The starting design is an 87-residue helical minibinder aimed at 2-amino-4-hydroxy-6-hydroxymethyldihydropteridine diphosphokinase from Paenibacillaceae.

Target sequence: MLEAYVALGANLGERESSLTEAIRRLQADSELEVYRISAVYETAPVGYTDQPSFLNMAVSLGTELDPVTLLRRLLAIEQEMGRVRDIRWGPRNIDLDLLVFGEVSMETPELILPHPRMGQRAFVLVPLKEIWSQDISFPWETELSAFTWEEEGIKRFAEWDGQGLRKEE

Starting binder: MKLEFETPQELYEALQSEEYQNLTAEELEELIEQLEEFREYFEDYRDAAYSGSGNITEEEYEAYVRMKYQKWYIYDGLEELEERLNQ

Predicted starting complex, target first:
């Protein structure tokens, strides 16, 4: 069984509900075991958009699936959640990005591991570091140390308490 | 100097080159607009993919995963361009 790391992001509709539902779907998958769930971080929107800020978090999973099969399961969750339309709460879109799969290094049209852009975004590295294995040094420590939270517009928003998300004060 | 790109990645990689280090505010704004157009295109594509029969073809799947990687370059590009515009 190998350990995989997945980034979750939501910026539309009920963002907390989308993150919670994605975690529940991962927990319900018989081929996956959810190990650790990071706190949720809020980041400022980028560009000229008036869209809500992003909520970002990371999870670690145990699995015997190969990386491409895991990717397809993550995308199936995105698609299933994206088909749910709720007039009251809006769209339930979710982004699930496979960041790391054990020590696998690969580059194909379908999947690049480790994720080629993960080292460029504090909203990925901050939650990832929180759940990274303590027995292994964090490979992106240099990149993480170069960020300032004020410049990135990142703040801790909520944490998983075993049942759901609880907002920070 | 080229100011139109076929993908967000191409645009972002151009921004890293010396040729693109001294862009005018108008050029920066044009590149920002281009990335926003890419973002709108990806959101429209995602909405169409989700509204289908629930089973996508292999070609549609491959196109979608490729688009997901381009989205990260959109965010990186927008952040950098906005920073330059505000300097």
């Amino acid at each position: 069984m190998l350990e995989a790391y997945v980034a979750l992001g939501a910026n539309l509709g009920e963002r907390e509900s989308s993150l919670t539902e994605a975690i529940r779907r991962l927990q319900a998958d018989s081929e996956l075991e959810v190990y650790r769930i990071s706190a949720v971080y809020e980041t400022a929107p980028v560009g000229y958009t008036d869209q809500p800020s992003f909520l970002n978090m990371a999870v670690s999973l145990g699995t015997e699936l190969d990386p491409v099969t895991l990717l397809r399961r993550l995308l199936a969750i995105e698609q299933e959640m994206g088909r749910v339309r709720d007039i009251r709460w809006g769209p339930r879109n979710i982004d699930l990005d496979l960041l790391v799969f054990g020590e696998v290094s690969m580059e194909t049209p379908e999947l690049i591991l480790p994720h080629p852009r993960m080292g460029q975004r504090a909203f990925v590295l901050v939650p990832l570091k929180e759940i990274w294995s303590q027995d292994i040094s964090f490979p992106w420590e240099t990149e993480l140390s170069a960020f300032t939270w004020e410049e990135e517009g990142i703040k801790r928003f909520a944490e998983w308490d075993g049942q759901g998300l609880r907002k920070e004060e | 100097m080229k100011l139109e790109f076929e993908t967000p990645q191409e645009l972002y990689e151009a921004l890293q080159s010396e040729e693109y280090q001294n862009l005018t505010a108008e050029e920066l704004e044009e590149l920002i607009e281009q990335l926003e157009e890419f973002r709108e295109y990806f959101e429209d594509y995602r909405d169409a993919a989700y509204s289908g029969s629930g089973n996508i073809t292999e070609e549609e799947y491959e196109a979608y995963v490729r688009m997901k990687y381009q989205k990260w370059y959109i965010y990186d590009g927008l952040e950098e361009l906005e920073e330059r515009l505000n300097q």

The binder's third helix supplies most of the interface, running from target Arg72 past Asp97 and Arg117 to the loop around Gly47. Its second helix lies alongside, and its first reaches target Arg117. Every structure and outcome here is computed, and no binding was measured. Each round changes the binder's best version so far, called the parent sequence.

Problem: Round 1 combines D47Y, Y61K, K68R and Y75F. Binder Asp47 grazes target Arg85 and Asn93, and Tyr61 touches target Arg72, Leu75 and Glu110. Binder Lys68 pairs with target Glu78 and Asp97, and Tyr75 rests on target Val46 and Phe54. True or false: these changes boost predicted affinity.

Solution: False; predicted affinity goes down. Binder Arg68 keeps the salt bridges and adds a hydrogen bond to the target's Leu96 backbone, but Lys61 loses contact, Phe75 leaves its old partners and Tyr47 stays peripheral. The lost aromatic packing may outweigh the new bond.

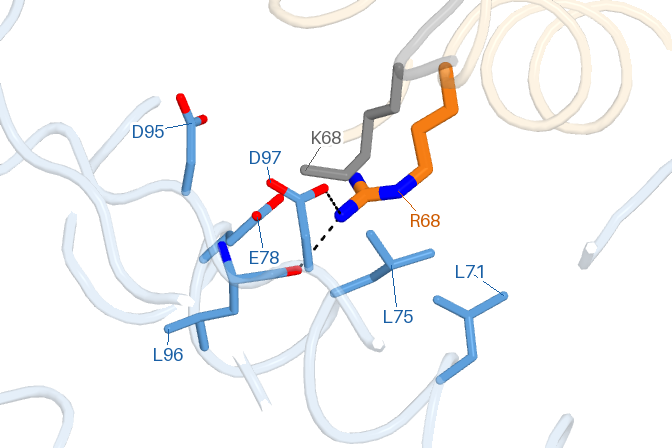
K68R near target Glu78, Leu96 and Asp97, with the old side chain gray, the new one orange and target residues blue. Each close-up shows one of several predicted models, with close polar atoms joined by dashes; the text goes by what most predictions agree on, which may be fewer bonds.

Problem: Round 2 tries W72L. In the third helix, binder Trp72 nestles among target Asp97, His115, Arg117, Met118, Arg121 and Val124. Would the change make a poorer predicted binder?

Solution: Yes, a far poorer one, with no reliable placement on the target. Leucine is hydrophobic too, but probably cannot fill the space occupied by tryptophan's broad, flat rings.

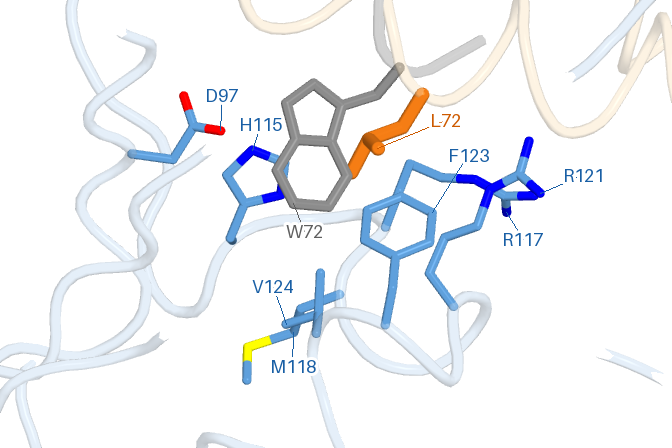
W72L among target His115, Arg117, Met118 and Val124.

Problem: Round 3 makes Y50F, G54Q, K68R and L78Q. Binder Tyr50 lies against target Glu78, Gln79 and Gly82, and loop residue Gly54 brushes target Arg83. Binder Lys68 bridges target Glu78 and Asp97, while Leu78 covers target Val46 and Gly47. Does this strengthen or weaken the modelled complex?

Solution: It weakens it. Binder Arg68 again reaches the target's Leu96 backbone, but Phe50 keeps only target Gln79, and neither new glutamine holds a contact. The second helix also releases target Val46 and Tyr48, so loosening along that loop may contribute.

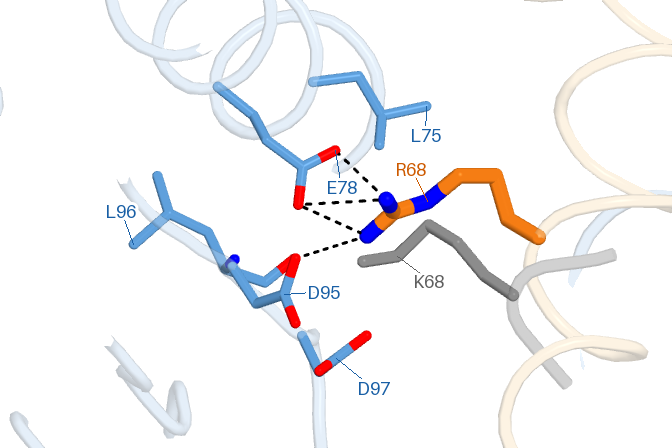
K68R beside target Leu75, Glu78, Leu96 and Asp97.

Problem: Round 4 brings Y50R, V65P and E79A. Binder Tyr50 leans on the target helix around Glu78, and Val65 on target Glu110. Binder Glu79 pairs with target Arg121 but sits near the like-charged target Glu152. Is this variant predicted to bind more strongly than the parent sequence?

Solution: No, about equally. Binder Arg50 forms salt bridges with target Glu78 and Asp95, Pro65 touches target Leu75 and Glu110, and Ala79 sheds both attraction and repulsion. Binder Glu58 and Tyr61 lose target Arg72, so gains and losses may cancel.

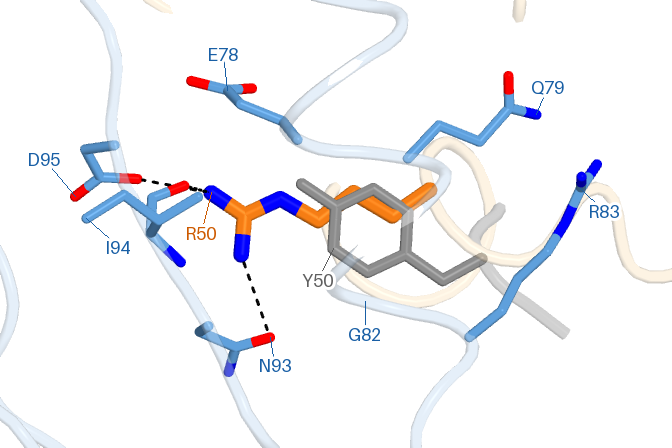
Y50R near target Glu78, Gln79, Asn93 and Asp95.

Problem: Round 5 changes the third helix with Y61D, V65K and Y75I. Binder Tyr61 and Val65 both meet target Glu110, and Tyr75 touches target Val46 and Phe54. Quick check on the prediction: gain, loss or wash?

Solution: A large loss, leaving no trustworthy arrangement of the complex. Two aromatic rings disappear and binder Asp61 could repel target Glu110, but no single change can be blamed.

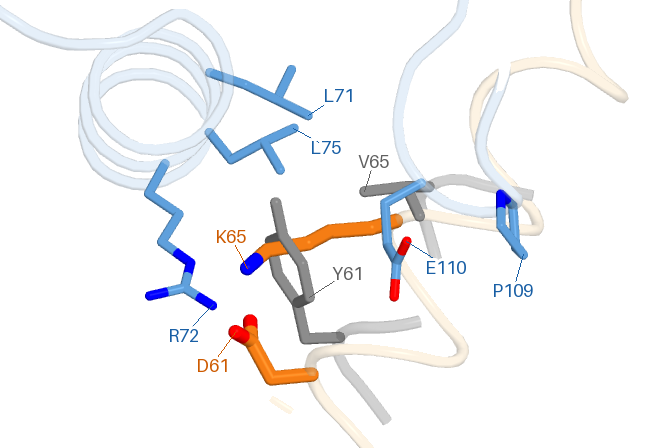
V65K and Y61D near target Arg72, Leu75 and Glu110.

Problem: Round 6 combines E29G, R46L, I56K and K71Q. Binder Glu29 and Ile56 skim target Tyr48 and Gln79, respectively, while binder Arg46 and Lys71 both pair with target Asp95. True or false: computed affinity rises.

Solution: False; computed affinity stays about level. Binder Gly29 makes no lasting contact and Lys56 remains marginal. Both salt bridges go, but binder Leu46, Gln71 and Asp47 now engage target Arg92, which may compensate.

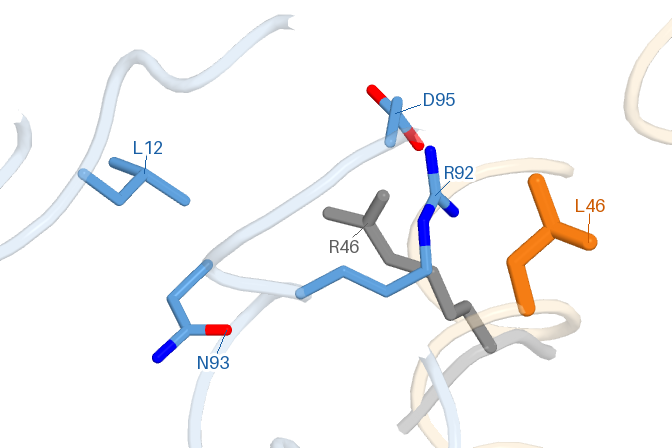
R46L beside target Arg92, Asn93 and Asp95.

Problem: Suppose round 7 introduces Y61H, K71V and W72D. Binder Tyr61 touches target Arg72, Leu75 and Glu110, Lys71 pairs with target Asp95, and Trp72 fills the pocket by target Met118. Is a poorer binder expected?

Solution: Yes, a far poorer one, whose position cannot be modelled with confidence. Losing the tryptophan is a likely cause, given round 2, and its replacement brings negative charge near target Asp97. The other changes may add to the damage.

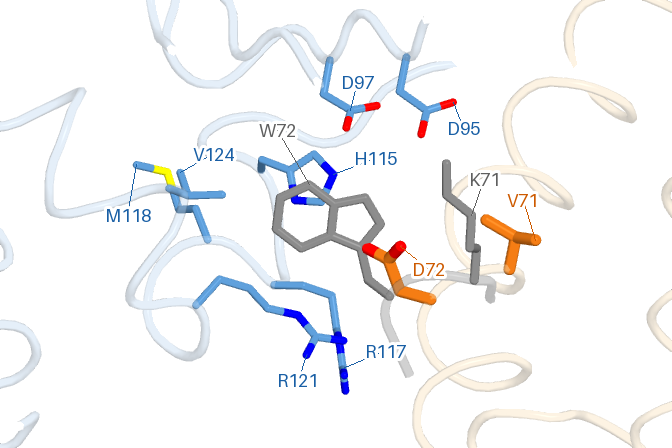
W72D and K71V near target Asp95, Asp97 and Met118.

Problem: Round 8 makes I56V, W72I, E79D and E82A. Binder Ile56 grazes target Gln79, and Trp72 sits against target His115 and Met118. Binder Glu79 pairs with target Arg121, and Glu82 hydrogen-bonds to the target's Gly47 backbone. Is the predicted complex strengthened or weakened?

Solution: Greatly weakened, with no dependable binding geometry. Isoleucine, like leucine, probably underfills the tryptophan's pocket, although the accompanying changes prevent a clean attribution.

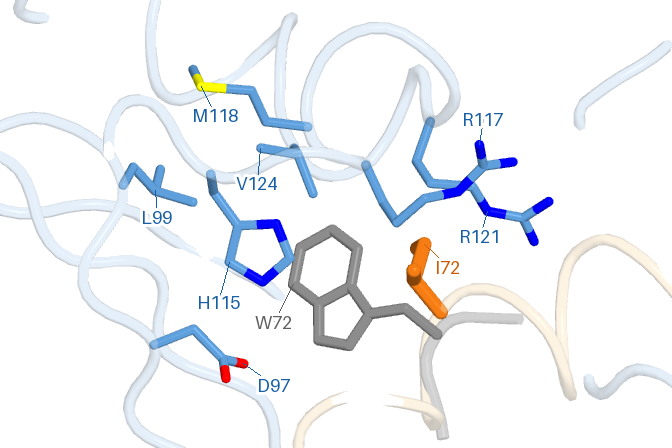
W72I near target His115, Arg117 and Met118, with the variant laid onto the earlier design's pose.

Problem: Round 9 tries I56L alone. Binder Ile56, in the loop before the third helix, only brushes target Gln79. Is the variant a stronger predicted binder than the parent sequence?

Solution: Yes, stronger, and I56L is carried forward. Binder Leu56 has no consistent target partner, so contacts do not explain the gain. Leucine may suit the loop's own shape better.

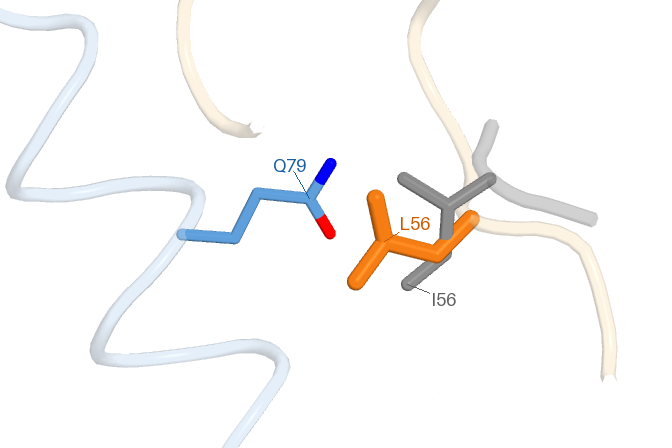
I56L near target Gln79.

Problem: Round 10 combines E36L, K68L and E79Q. Binder Glu36 hydrogen-bonds to the target's Tyr48 backbone, Lys68 pairs with target Glu78 and Asp97, and Glu79 with target Arg121. Predicted gain, loss or wash?

Solution: A large loss, and the binder finds no convincing placement. Since Glu79 was removed without net harm in round 4, suspicion falls more on binder Leu68, which cannot balance the target's acids, or on Leu36, whose side chain cannot hydrogen-bond.

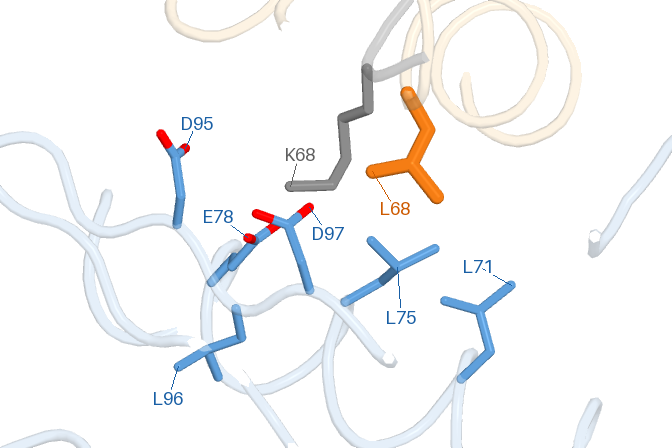
K68L beside target Leu75, Glu78 and Asp97.

Problem: Round 11 tries L56A, at a loop position where the binder's leucine holds no regular target contact. True or false: this boosts predicted affinity.

Solution: False; predicted affinity drops. Binder Ala56 skims target Gln79 and Arg83, and Lys68 gains a bond to the target's Leu96 backbone, so contacts again fail to explain the result. Perhaps leucine's bulk supports the loop.

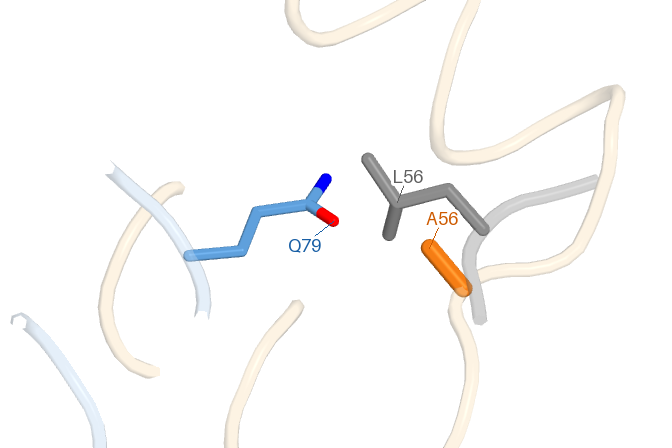
L56A near target Gln79.

Problem: Suppose round 12 introduces Y61I. In the current parent sequence, binder Tyr61 rests on target Leu75. Would the modelled binder become poorer?

Solution: No, about as good as before, and the parent sequence stays. Binder Ile61 lightly touches target Arg72 and Leu75, while Tyr50 gains a hydrogen bond to target Glu78. The ring at position 61 seems dispensable when a hydrophobic side chain replaces it.

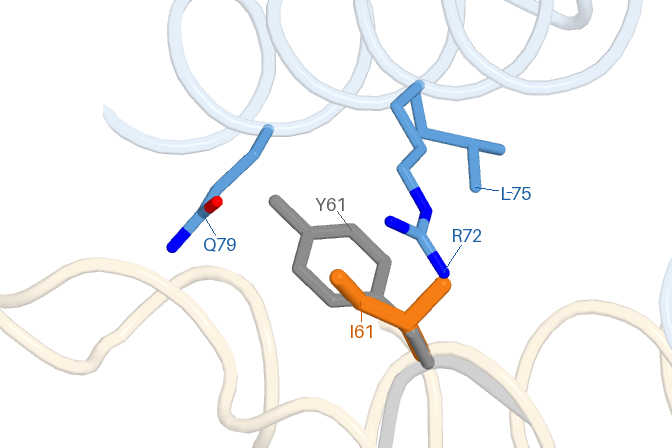
Y61I beside target Arg72, Leu75 and Gln79.

Problem: Round 13 makes I32G, E58R and Y64E. Binder Ile32 leans on target Tyr48, Glu58 pairs with target Arg72, and Tyr64 touches target Leu75 and hydrogen-bonds to target Glu78. Does the computed complex strengthen or weaken?

Solution: It weakens greatly, and no credible pose emerges. Binder Arg58 would face target Arg72 and binder Glu64 would face target Glu78, so like charges are plausible culprits. Glycine may also destabilize the second helix.

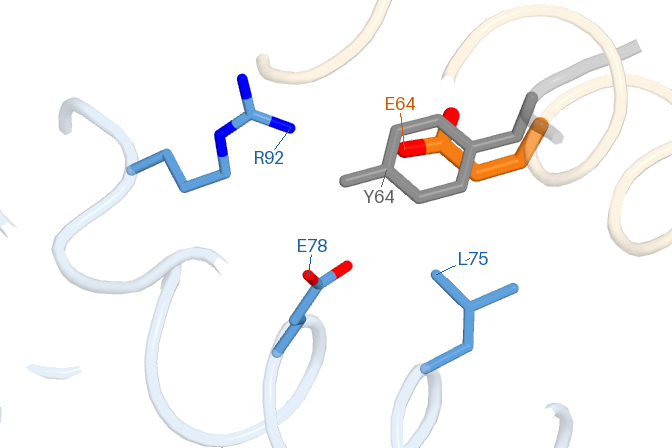
Y64E near target Leu75, Glu78 and Arg92.

Problem: Round 14 brings T57S, E62A, V65A and E82Q. Binder Thr57 and Glu62 lack stable target partners, Val65 touches target Glu110, and Glu82 now only grazes target Val46 and Gly47. Is stronger binding predicted?

Solution: Yes, stronger, and all four changes join the parent sequence. Binder Ala62 and Ala65 both sit against target Glu110, and Gln82 hydrogen-bonds to the target's Gly47 backbone. Binder Ser57 stays out of contact, while Leu56 now engages target Gln79. Small, neutral side chains may let the helix approach the acidic target loop, though credit belongs to the set.

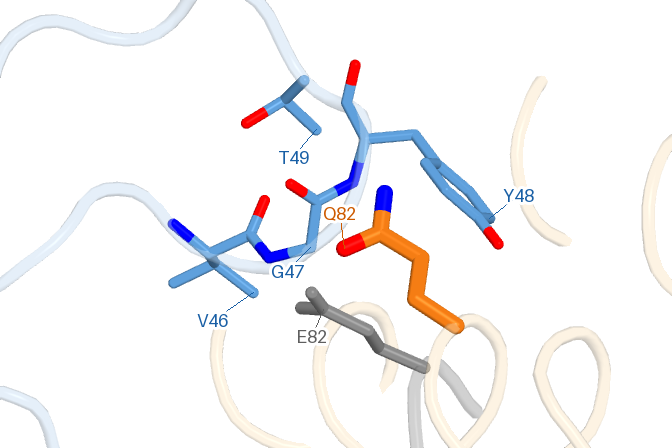
E82Q beside target Val46, Gly47 and Tyr48.

Problem: Round 15 combines Y61I, Y64L and K71R. Binder Tyr61 now touches target Arg72, Leu75, Ala76 and Gln79. Binder Tyr64 meets target Leu75 and Glu78, and Lys71 pairs with target Asp95. What does the prediction show: gain, loss or wash?

Solution: A gain, and all three changes are kept. Binder Ile61 rests on target Arg72, Leu64 brushes target Leu75, and Arg71 preserves the salt bridge. Contacts become fewer, so they do not explain the improvement. Y61I alone was neutral in an earlier parent sequence, suggesting that its companions or the new context matter.

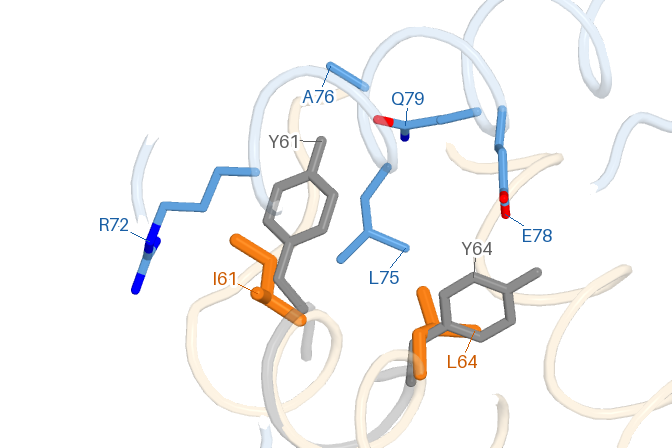
Y61I and Y64L near target Arg72, Leu75 and Glu78.

Problem: Round 16 tries D76N. In the third helix, binder Asp76 forms salt bridges with target Arg117 and Arg121. True or false: expected affinity goes up.

Solution: False; expected affinity falls sharply. Binder Asn76 hydrogen-bonds to target Gln120 and Arg121, but the salt bridges vanish, and binder Arg66 also loses target Glu110. Asparagine is nearly the same size as aspartate, so the negative charge is probably what these arginines need.

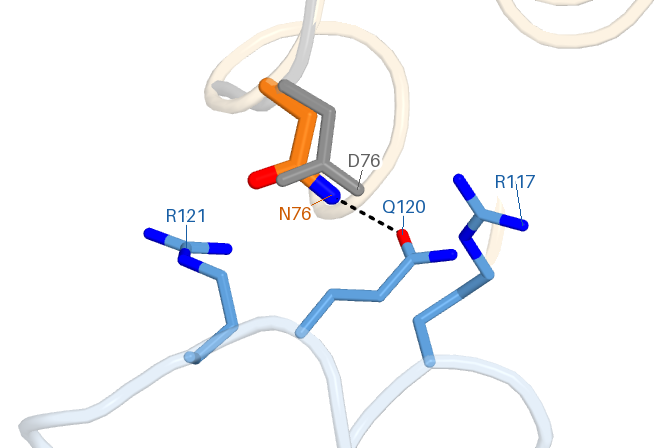
D76N among target Arg117, Gln120 and Arg121.

Problem: Suppose round 17 introduces Y69W, Y75L and N86D. Binder Tyr69 lies against target Leu111, Ile112, His115 and Pro116, hydrogen-bonding to the Ile112 backbone. Binder Tyr75 touches target Phe54, and Asn86 skims target Tyr48. Would predicted binding be poorer?

Solution: Yes, poorer. Binder Trp69 keeps only its packing against target Ile112, Leu75 merely grazes target Arg121, and Asp86 loses touch. Binder Arg71 also releases target Asp95. Tyrosine's ring and hydroxyl may fit position 69 better, although the changes are not separated.

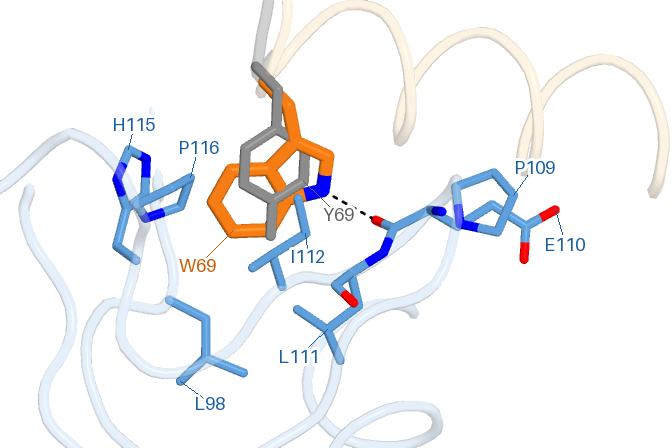
Y69W near target Leu111, Ile112, His115 and Pro116.

The best design overall comes from round 15 and carries I56L, T57S, Y61I, E62A, Y64L, V65A, K71R and E82Q. Its modelled interface is confident, and it is predicted to bind far better than the start.

Final binder: MKLEFETPQELYEALQSEEYQNLTAEELEELIEQLEEFREYFEDYRDAAYSGSGNLSEEEIAALARMKYQRWYIYDGLEELQERLNQ

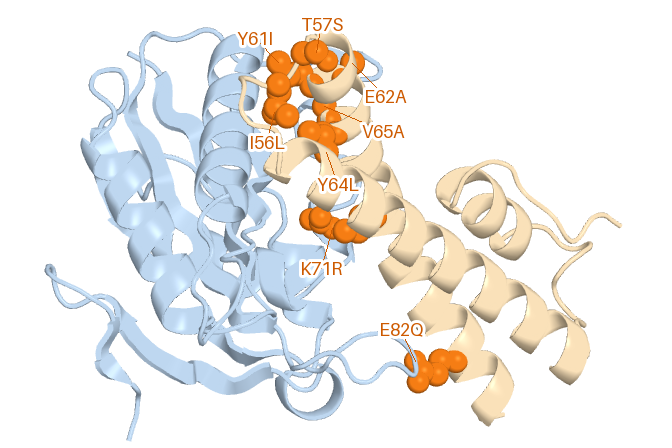
The whole final complex, with the target pale blue, the binder pale orange and side chains that differ from the start as orange spheres.

The predictions favor a third helix anchored by binder Trp72, in the pocket around target His115 and Met118, and by the negative charge of binder Asp76 against target Arg117 and Arg121. Single changes support both, and they also favor leucine at binder position 56.

With less direct evidence, the predictions favor positive side chains at binder positions 68 and 71, facing target Glu78, Asp97 and Asp95, and an acid at binder position 58, facing target Arg72. Elsewhere on the binder they favor tyrosines at 69 and 75, alanines at 62 and 65, hydrophobic residues at 61 and 64, and glutamine at 82.

They argue against shrinking Trp72, neutralizing Asp76 or setting like charges opposite each other. Extra contacts alone are a poor guide to what this target is predicted to prefer.